# Varying a nanobody against an ImmA/IrrE family metallo-endopeptidase

The target was an ImmA/IrrE family metallo-endopeptidase from Helcococcus, possibly a single domain of it.

Target sequence: MKWIDEILVGLVESVSNNVYEILNELNIYYFAVDPDNSVLKGNLAVYNRIGGFECIYYSNDIVNKEYVLAHEIGHAVLHTEESEIFYNPLLNKSKMEREADYFATKLLYNDYKIEDGIETTQQLANKLGIKEDFIKFIIEK

Starting nanobody, numbered sequentially rather than by an antibody scheme: QVQLVESGGGLVQAEGSLRLSCLVSGDGVNLNIVGWYRQAPGKQREFVARILGSGSTKYADSVRGRFTISKDNSKKTLYLQMGSLQPEDTAVYYCRLILRGDYWGQGTQVTVSS

Predicted complex (target, then binder):
């Protein structure tokens, strides 16, 4: 996904790989909510762009908050024609969801040094708290 | 739709100065992540400078102290003031905006003669 890589390089070079710094520079607000809050509609998170206001609502019981925020930043930057995009990892087969997962994984873990004792993609995925399917984005440059 | 148009390039003698401008147009644009890149013949495009919505600036080592990036939010215009120009600064200069997408201008040629 060369076009996404170019955006990632530009964003990291201009700001950083820290999701909170990126959210601040993009003027995107983020709010933790209860898992049953109606804004989520049963999903883990949602990115909204309404009236020039951009925000992320995410379930307060998620395990990897920085990954979820990075995924939603991906929607904000990559998926410019959508005003509301839900995140549900159990249903993430769409092109947009795969692009946002690629973005999030590369943003957070592109420079990760694989530690001694990690010998499988599943072990690495468990260490990073992401799906094993996404490990290929880190190792297959 | 978002468009970026550079201007201000040209031919200048070594040690001279130029000011580049980049006009950003389109609905709902802001200049929160904007910068300049350049590409010399036979080389990869390289970072020159960027300015954030906060006003924070960053420069490539090769231009620090000689170039100044600035912006005017009301005019939606990004600037690059280039001083003490050297032949090595010869390149096509591009402005870039990261917003709800990644946007580039068409580039403006800067040629520095010895």
């Amino acid at each position: 996904m060369k076009w996404i890589d170019e955006i990632l390089v530009g964003l990291v070079e201009s700001v950083s790989n820290n999701v909170y710094e990126i959210l601040n520079e993009l003027n995107i607000y983020y709010f933790a909510v209860d898992p049953d809050n109606s804004v989520l509609k049963g999903n883990l998170a949602v990115y909204n762009r309404i009236g020039g206001f951009e925000c992320i609502y995410y379930s307060n019981d998620i395990v990897n908050k920085e990954y979820v925020l990075a995924h939603e930043i991906g929607h904000a930057v990559l998926h410019t024609e959508e005003s509301e995009i839900f995140y549900n990892p159990l249903l993430n087969k769409s092109k947009m969801e795969r692009e946002a997962d690629y973005f999030a994984t590369k943003l957070l873990y592109n420079d990760y040094k694989i530690e001694d004792g990690i010998e499988t993609t599943q072990q690495l995925a468990n260490k990073l708290g992401i799906k094993e399917d996404f490990i290929k984005f880190i190792i297959e440059k | 739709q978002v468009q970026l148009v550079e201007s201000g390039g040209g031919l200048v003698q070594a040690e001279g100065s130029l000011r580049l401008s980049c006009l950003v147009s389109g609905d709902g644009v802001n200049l929160n992540i904007v910068g300049w890149y350049r590409q010399a013949p036979g080389k990869q495009r390289e970072f020159v400078a960027r300015i954030l919505g906060s006003g924070s600036t960053k420069y490539a080592d090769s231009v620090r102290g000689r170039f100044t990036i600035s912006k005017d939010n009301s005019k939606k215009t990004l600037y690059l003031q280039m001083g003490s120009l050297q032949p090595e600064d010869t390149a096509v200069y591009y402005c870039r905006l990261i917003l709800r997408g990644d946007y580039w201008g068409q580039g403006t040629q800067v040629t520095v003669s010895s």

All structures and binding outcomes here are computed predictions, and none was measured in an experiment.

## CDR contacts with the target's helices

The first variant, S54G/Y103L, had weaker predicted binding than the starting design, which remained the baseline. Binder Ser54 in CDR2 had grazed target Glu25, and glycine lost that contact. Position 103 in CDR3 had no lasting contact as either tyrosine or leucine. Added loop flexibility may have hurt, but the two substitutions could not be judged separately.

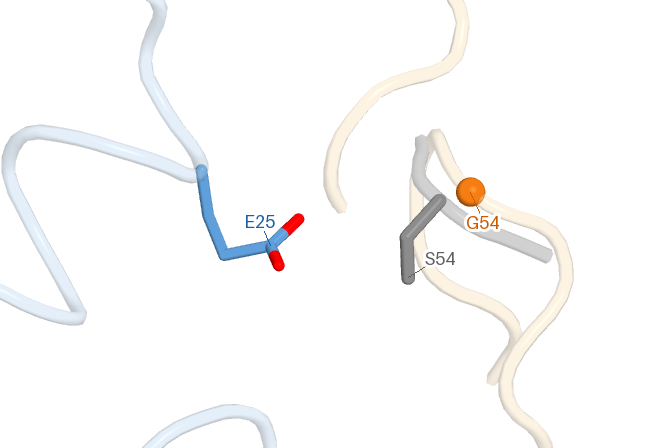
S54G is shown beside Glu25, with the old side chain in gray, the new one in orange and target residues in blue. Dashes in these pictures mark polar contacts in a single prediction; some don't hold up in repeat predictions, and the text doesn't count them.

N32M, in CDR1, was strongly disfavored by the calculation. Binder Asn32 had hydrogen-bonded to the backbone of target Glu25, and with methionine the model found no reliable binding arrangement. Methionine has no side-chain hydrogen-bond donor, so it probably removed an anchor.

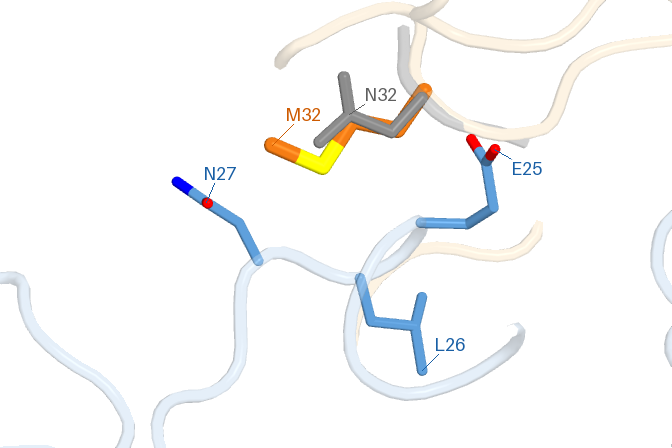
N32M is shown with target Glu25, Leu26 and Asn27.

By the model, L52F/I98F was far less likely to bind. In the baseline, Leu52 of CDR2 rested against target Glu25, and Ile98 of CDR3 against the helical residues Gly10 and Leu11. The variant could not be placed with confidence. Either rigid aromatic ring may have been too bulky for a spot that suited a branched aliphatic side chain.

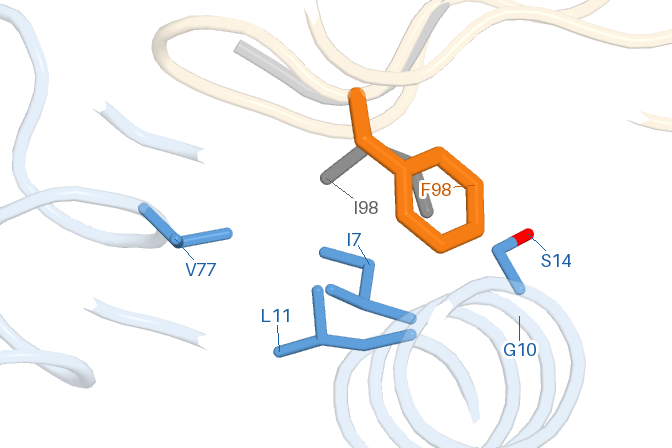
I98F is shown near target Ile7, Gly10, Leu11, Ser14 and Val77, with the variant laid onto the earlier design's pose.

Predicted binding was much weaker with R96P. Arg96 in CDR3 had hydrogen-bonded to the backbone of target Glu6, and the proline variant yielded no dependable complex. Proline cannot donate that bond and also restricts the backbone, so it may have disturbed the loop's shape as well.

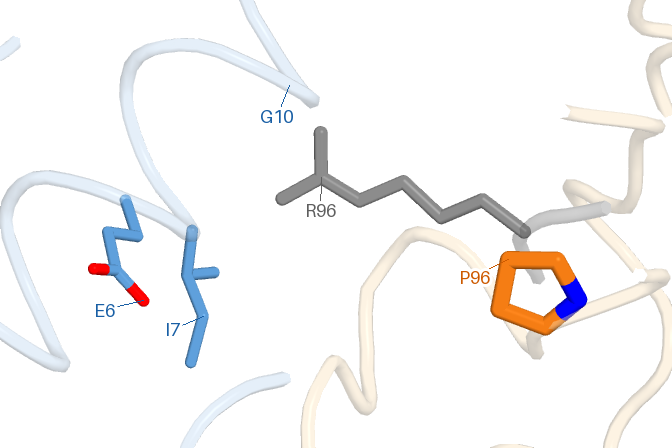
R96P is shown with target Glu6, Ile7 and Gly10.

The calculation heavily disfavored N32H. As with methionine, replacing the asparagine that bonded to the target's Glu25 backbone left the binding arrangement uncertain. Histidine can donate a hydrogen bond, which suggests that size and geometry mattered here along with polarity.

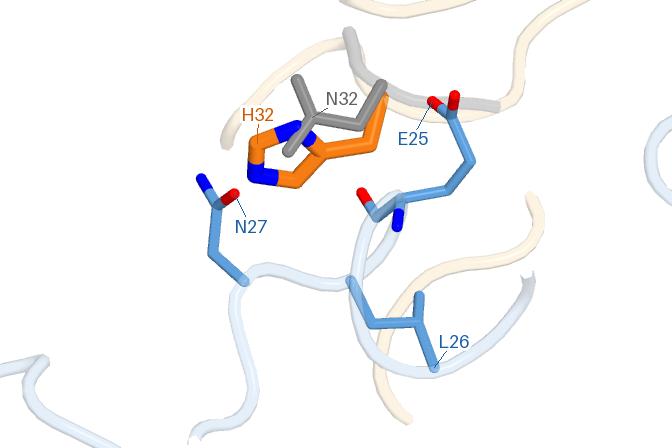
N32H is shown with target Glu25, Leu26 and Asn27.

G53N, in CDR2, was favored by the calculation and became the baseline. Binder Gly53 had only brushed target Glu25. Asn53 hydrogen-bonded to that residue through its own backbone, while its side chain reached the glutamate's backbone. A polar side chain plausibly suited this spot because the end of a helix offers exposed backbone groups.

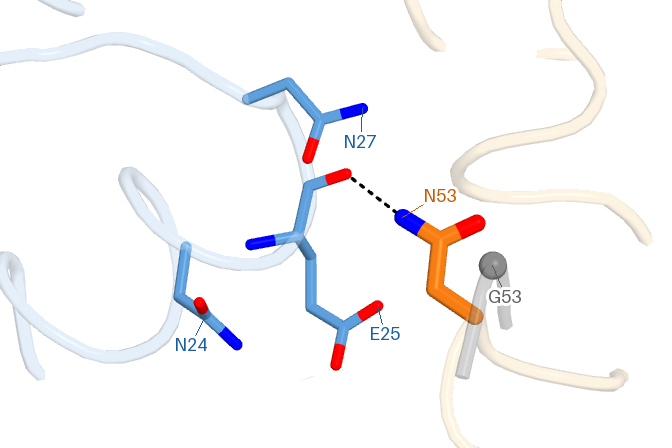
G53N is shown with target Asn24, Glu25 and Asn27.

## CDR3 and its neighboring loops

With D102N, the nanobody was far less likely to bind, by the model. Aspartate and asparagine at this CDR3 position both lay against target Ile7, so the local contact did not explain the drop. Elsewhere, binder Ser54 gained hydrogen bonds to target Glu25, but Asn53 lost its bond to the Glu25 backbone and Arg100 stopped packing against target Glu54. The aspartate's charge may have helped hold CDR3 in shape.

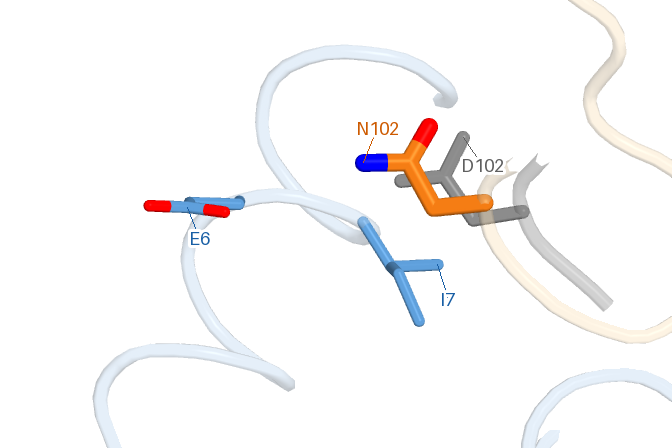
D102N is shown with target Glu6 and Ile7.

T57I/L99Y gave stronger predicted binding and was carried forward, with G53N, as the new baseline. Position 57 in CDR2 made no sustained target contact before or after. In CDR3, Leu99 had skimmed target Leu26, Ala76 and Val77, whereas Tyr99 only skimmed Glu54.

The clearer changes lay elsewhere. Binder Leu52 gained packing against target Ser14 and Val15, and Asn53 settled against Glu25 while giving up its bond to that residue's backbone. The benefit may have come from a better seating of CDR2, though neither substitution could be credited alone.

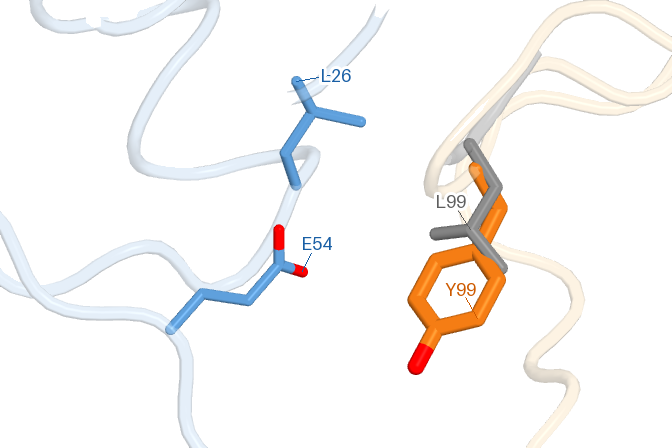
L99Y is shown with target Leu26 and Glu54.

The variant N32Q/R100L was disfavored relative to this baseline. Binder Asn32 had bonded to the target's Glu25 backbone and packed against Glu25 and Leu26. The longer Gln32 made only glancing contact with those residues and Asn27.

In CDR3, Leu100 kept the arginine's packing against target Arg49 and Glu54, both in strands. It removed the like-charge pairing with Arg49, but also the salt bridge to Glu54. The lost polar contacts probably outweighed any relief of repulsion, although each substitution's share was unknown.

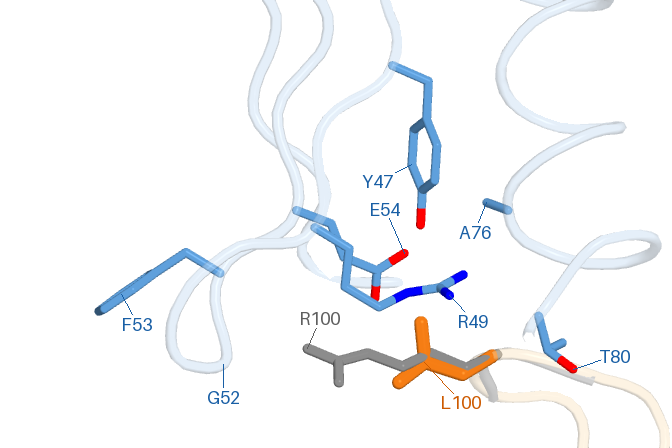
R100L is shown among target residues including Tyr47, Arg49, Glu54 and Thr80.

For L52F/D102S, predicted binding was far weaker. Binder Leu52 had fitted against target Ser14, Val15 and Glu25, and Asp102 against Ile7. With both replaced, the model could not settle on a complex. The result echoed the earlier Phe52 variant and the earlier loss of charge at 102, so either change could have been responsible.

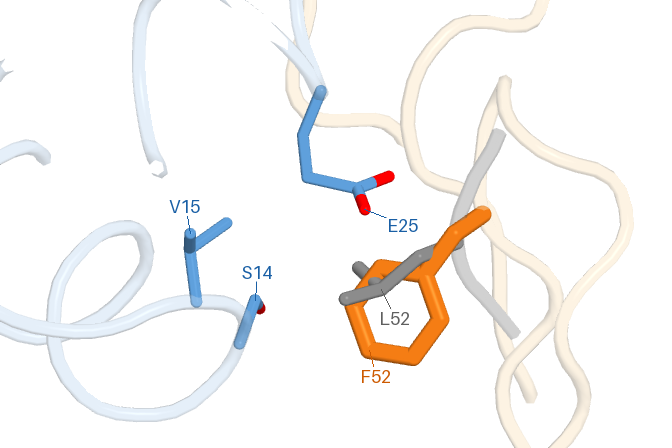
L52F is shown with target Ser14, Val15 and Glu25.

## The flanks of CDR1

N30Q left predicted binding about the same, and the baseline was kept. Binder Asn30 had no persistent target contact, while the longer glutamine reached target Asn27, in a loop, and formed a hydrogen bond. Such a peripheral bond may gain little over bonding with water.

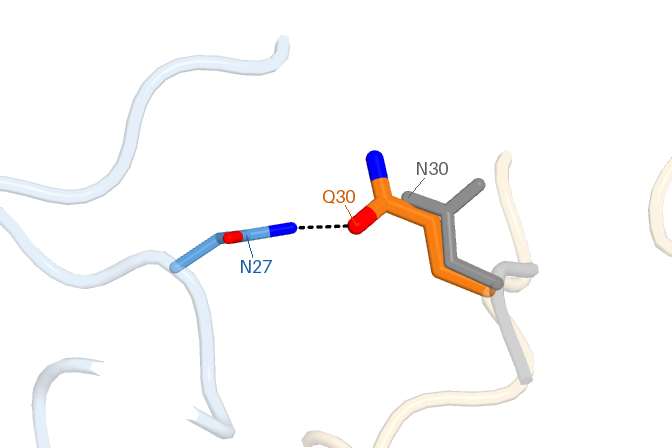
N30Q is shown with target Asn27.

The calculation was largely indifferent to V34I, which was not adopted. Neither valine nor isoleucine at binder position 34 engaged the target steadily. Arg100 picked up a hydrogen bond to the backbone of target Gly51, with no evident benefit.

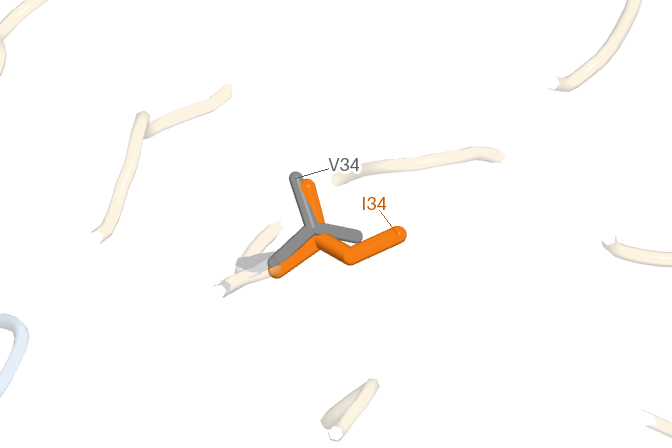
V34I is shown with no target residue close enough to be drawn.

## The edges of CDR3 and CDR2

G101S made the nanobody much less likely to bind, by the model. Gly101 in CDR3 had lightly touched target Ala76, Val77 and Thr80, and serine retained only the faint contact with Val77. So small a difference hardly explained the result. The loop may have needed a backbone conformation that glycine adopts more easily.

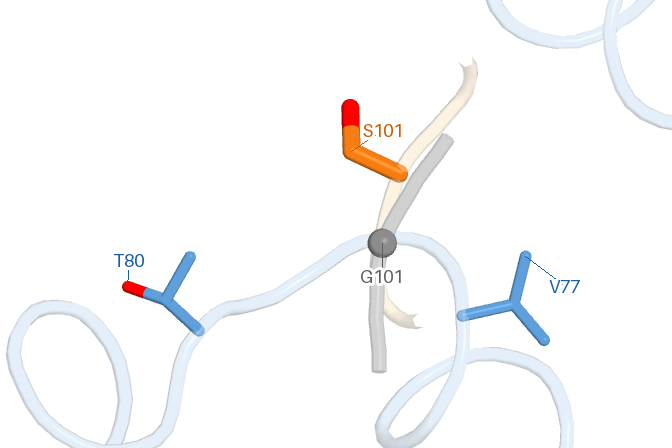
G101S is shown with target Val77 and Thr80.

K58V, in CDR2, was sharply disfavored by the calculation. Binder Lys58 had hydrogen-bonded to the backbone of target Glu13, which the short, nonpolar valine could not do. Leu52 also lost its packing against target Ser14 and Val15, and Arg96 its bond to Glu6. New hydrogen bonds from binder Gln1 and Val2 to target Glu82, and from Asn32 to the Leu26 backbone, did not compensate. The lysine appeared to help position the whole nanobody.

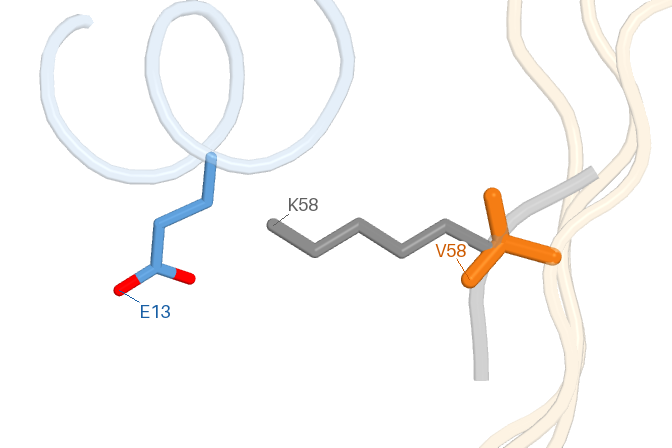
K58V is shown with target Glu13.

Predicted binding hardly changed with Y103F, so the baseline stood. Binder Tyr103 had just grazed target Thr80, and phenylalanine had no regular contact. The hydroxyl group seemed to contribute little.

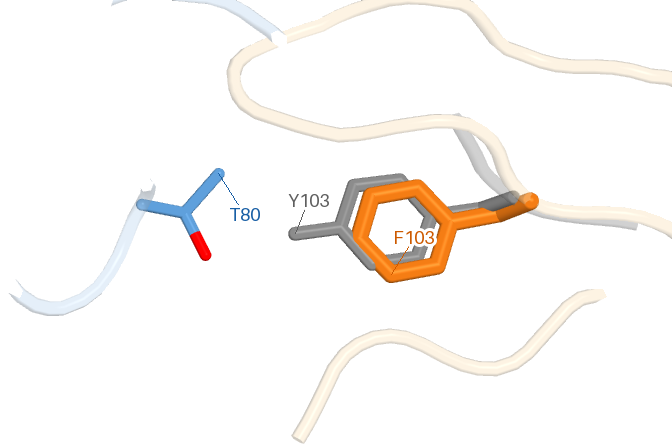
Y103F is shown with target Thr80.

By the model, N53R was about as likely to bind as the baseline, and it was not kept. Like Asn53, the binder's Arg53 bonded to target Glu25 through its own backbone, packed against it and hydrogen-bonded to Asn27. It added packing against Asn27 and a bond to the Asn24 backbone, while Leu52 lost contact with target Ser14. These changes may have offset one another, and the position seemed to accept polar side chains of quite different lengths.

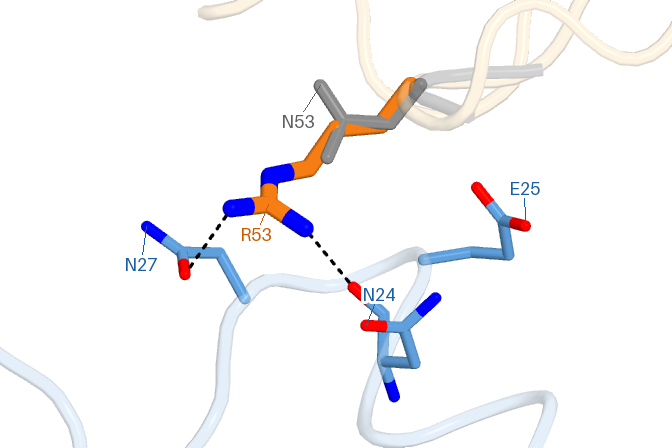
N53R is shown with target Asn24, Glu25 and Asn27.

## What this target wants from a binder

The best design carried G53N/T57I/L99Y. Its predicted binding was much stronger than that of the starting nanobody, though confidence in the modelled interface was only moderate.

Final sequence: QVQLVESGGGLVQAEGSLRLSCLVSGDGVNLNIVGWYRQAPGKQREFVARILNSGSIKYADSVRGRFTISKDNSKKTLYLQMGSLQPEDTAVYYCRLIYRGDYWGQGTQVTVSS

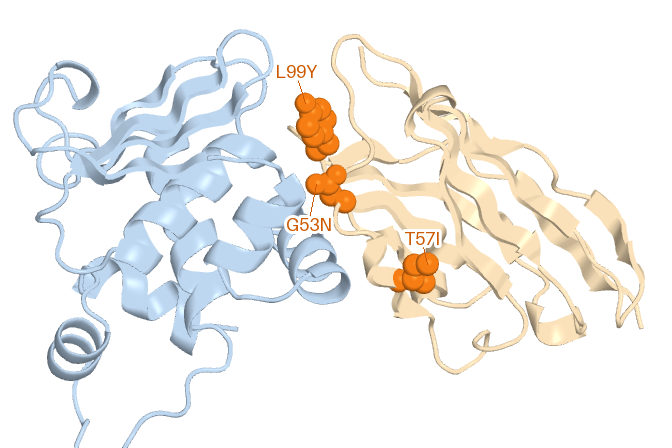
The final complex is shown with the target in pale blue, the binder in pale orange and the side chains that differ from the start as orange spheres.

The predictions favored hydrogen-bond donors aimed at the backbone of the target's helices: the compact Asn32 at Glu25, and the long, basic Lys58 at Glu13 and Arg96 at Glu6. Binder Arg50 bonded similarly to target Ser14 but was never varied. Around target Glu25 and Asn27, the model preferred a polar side chain at binder position 53, either asparagine or arginine, with Ser54 adding hydrogen bonds to Glu25.

Packing came from the binder's aliphatic Ile33, Leu52 and Ile98 against target Gly10, Leu11, Ser14, Val15, Glu25 and Leu26, and from framework Phe47 against Glu13. Ile33 and Phe47 were untested. In CDR3, the predictions favored keeping Gly101 and the acidic Asp102. The best design also retained Arg100, salt-bridged to target Glu54, and held Ile57 and Tyr99, which were tested only as a pair.

The calculations argued against larger residues at binder position 32, valine at 58, proline at 96, serine at 101 and neutral residues at 102. Phenylalanine at 52 or 98 also looked risky, though it appeared only in double variants. Conservative changes at 30, 34 and 103 were tolerated without predicted gain, even when they added a hydrogen bond.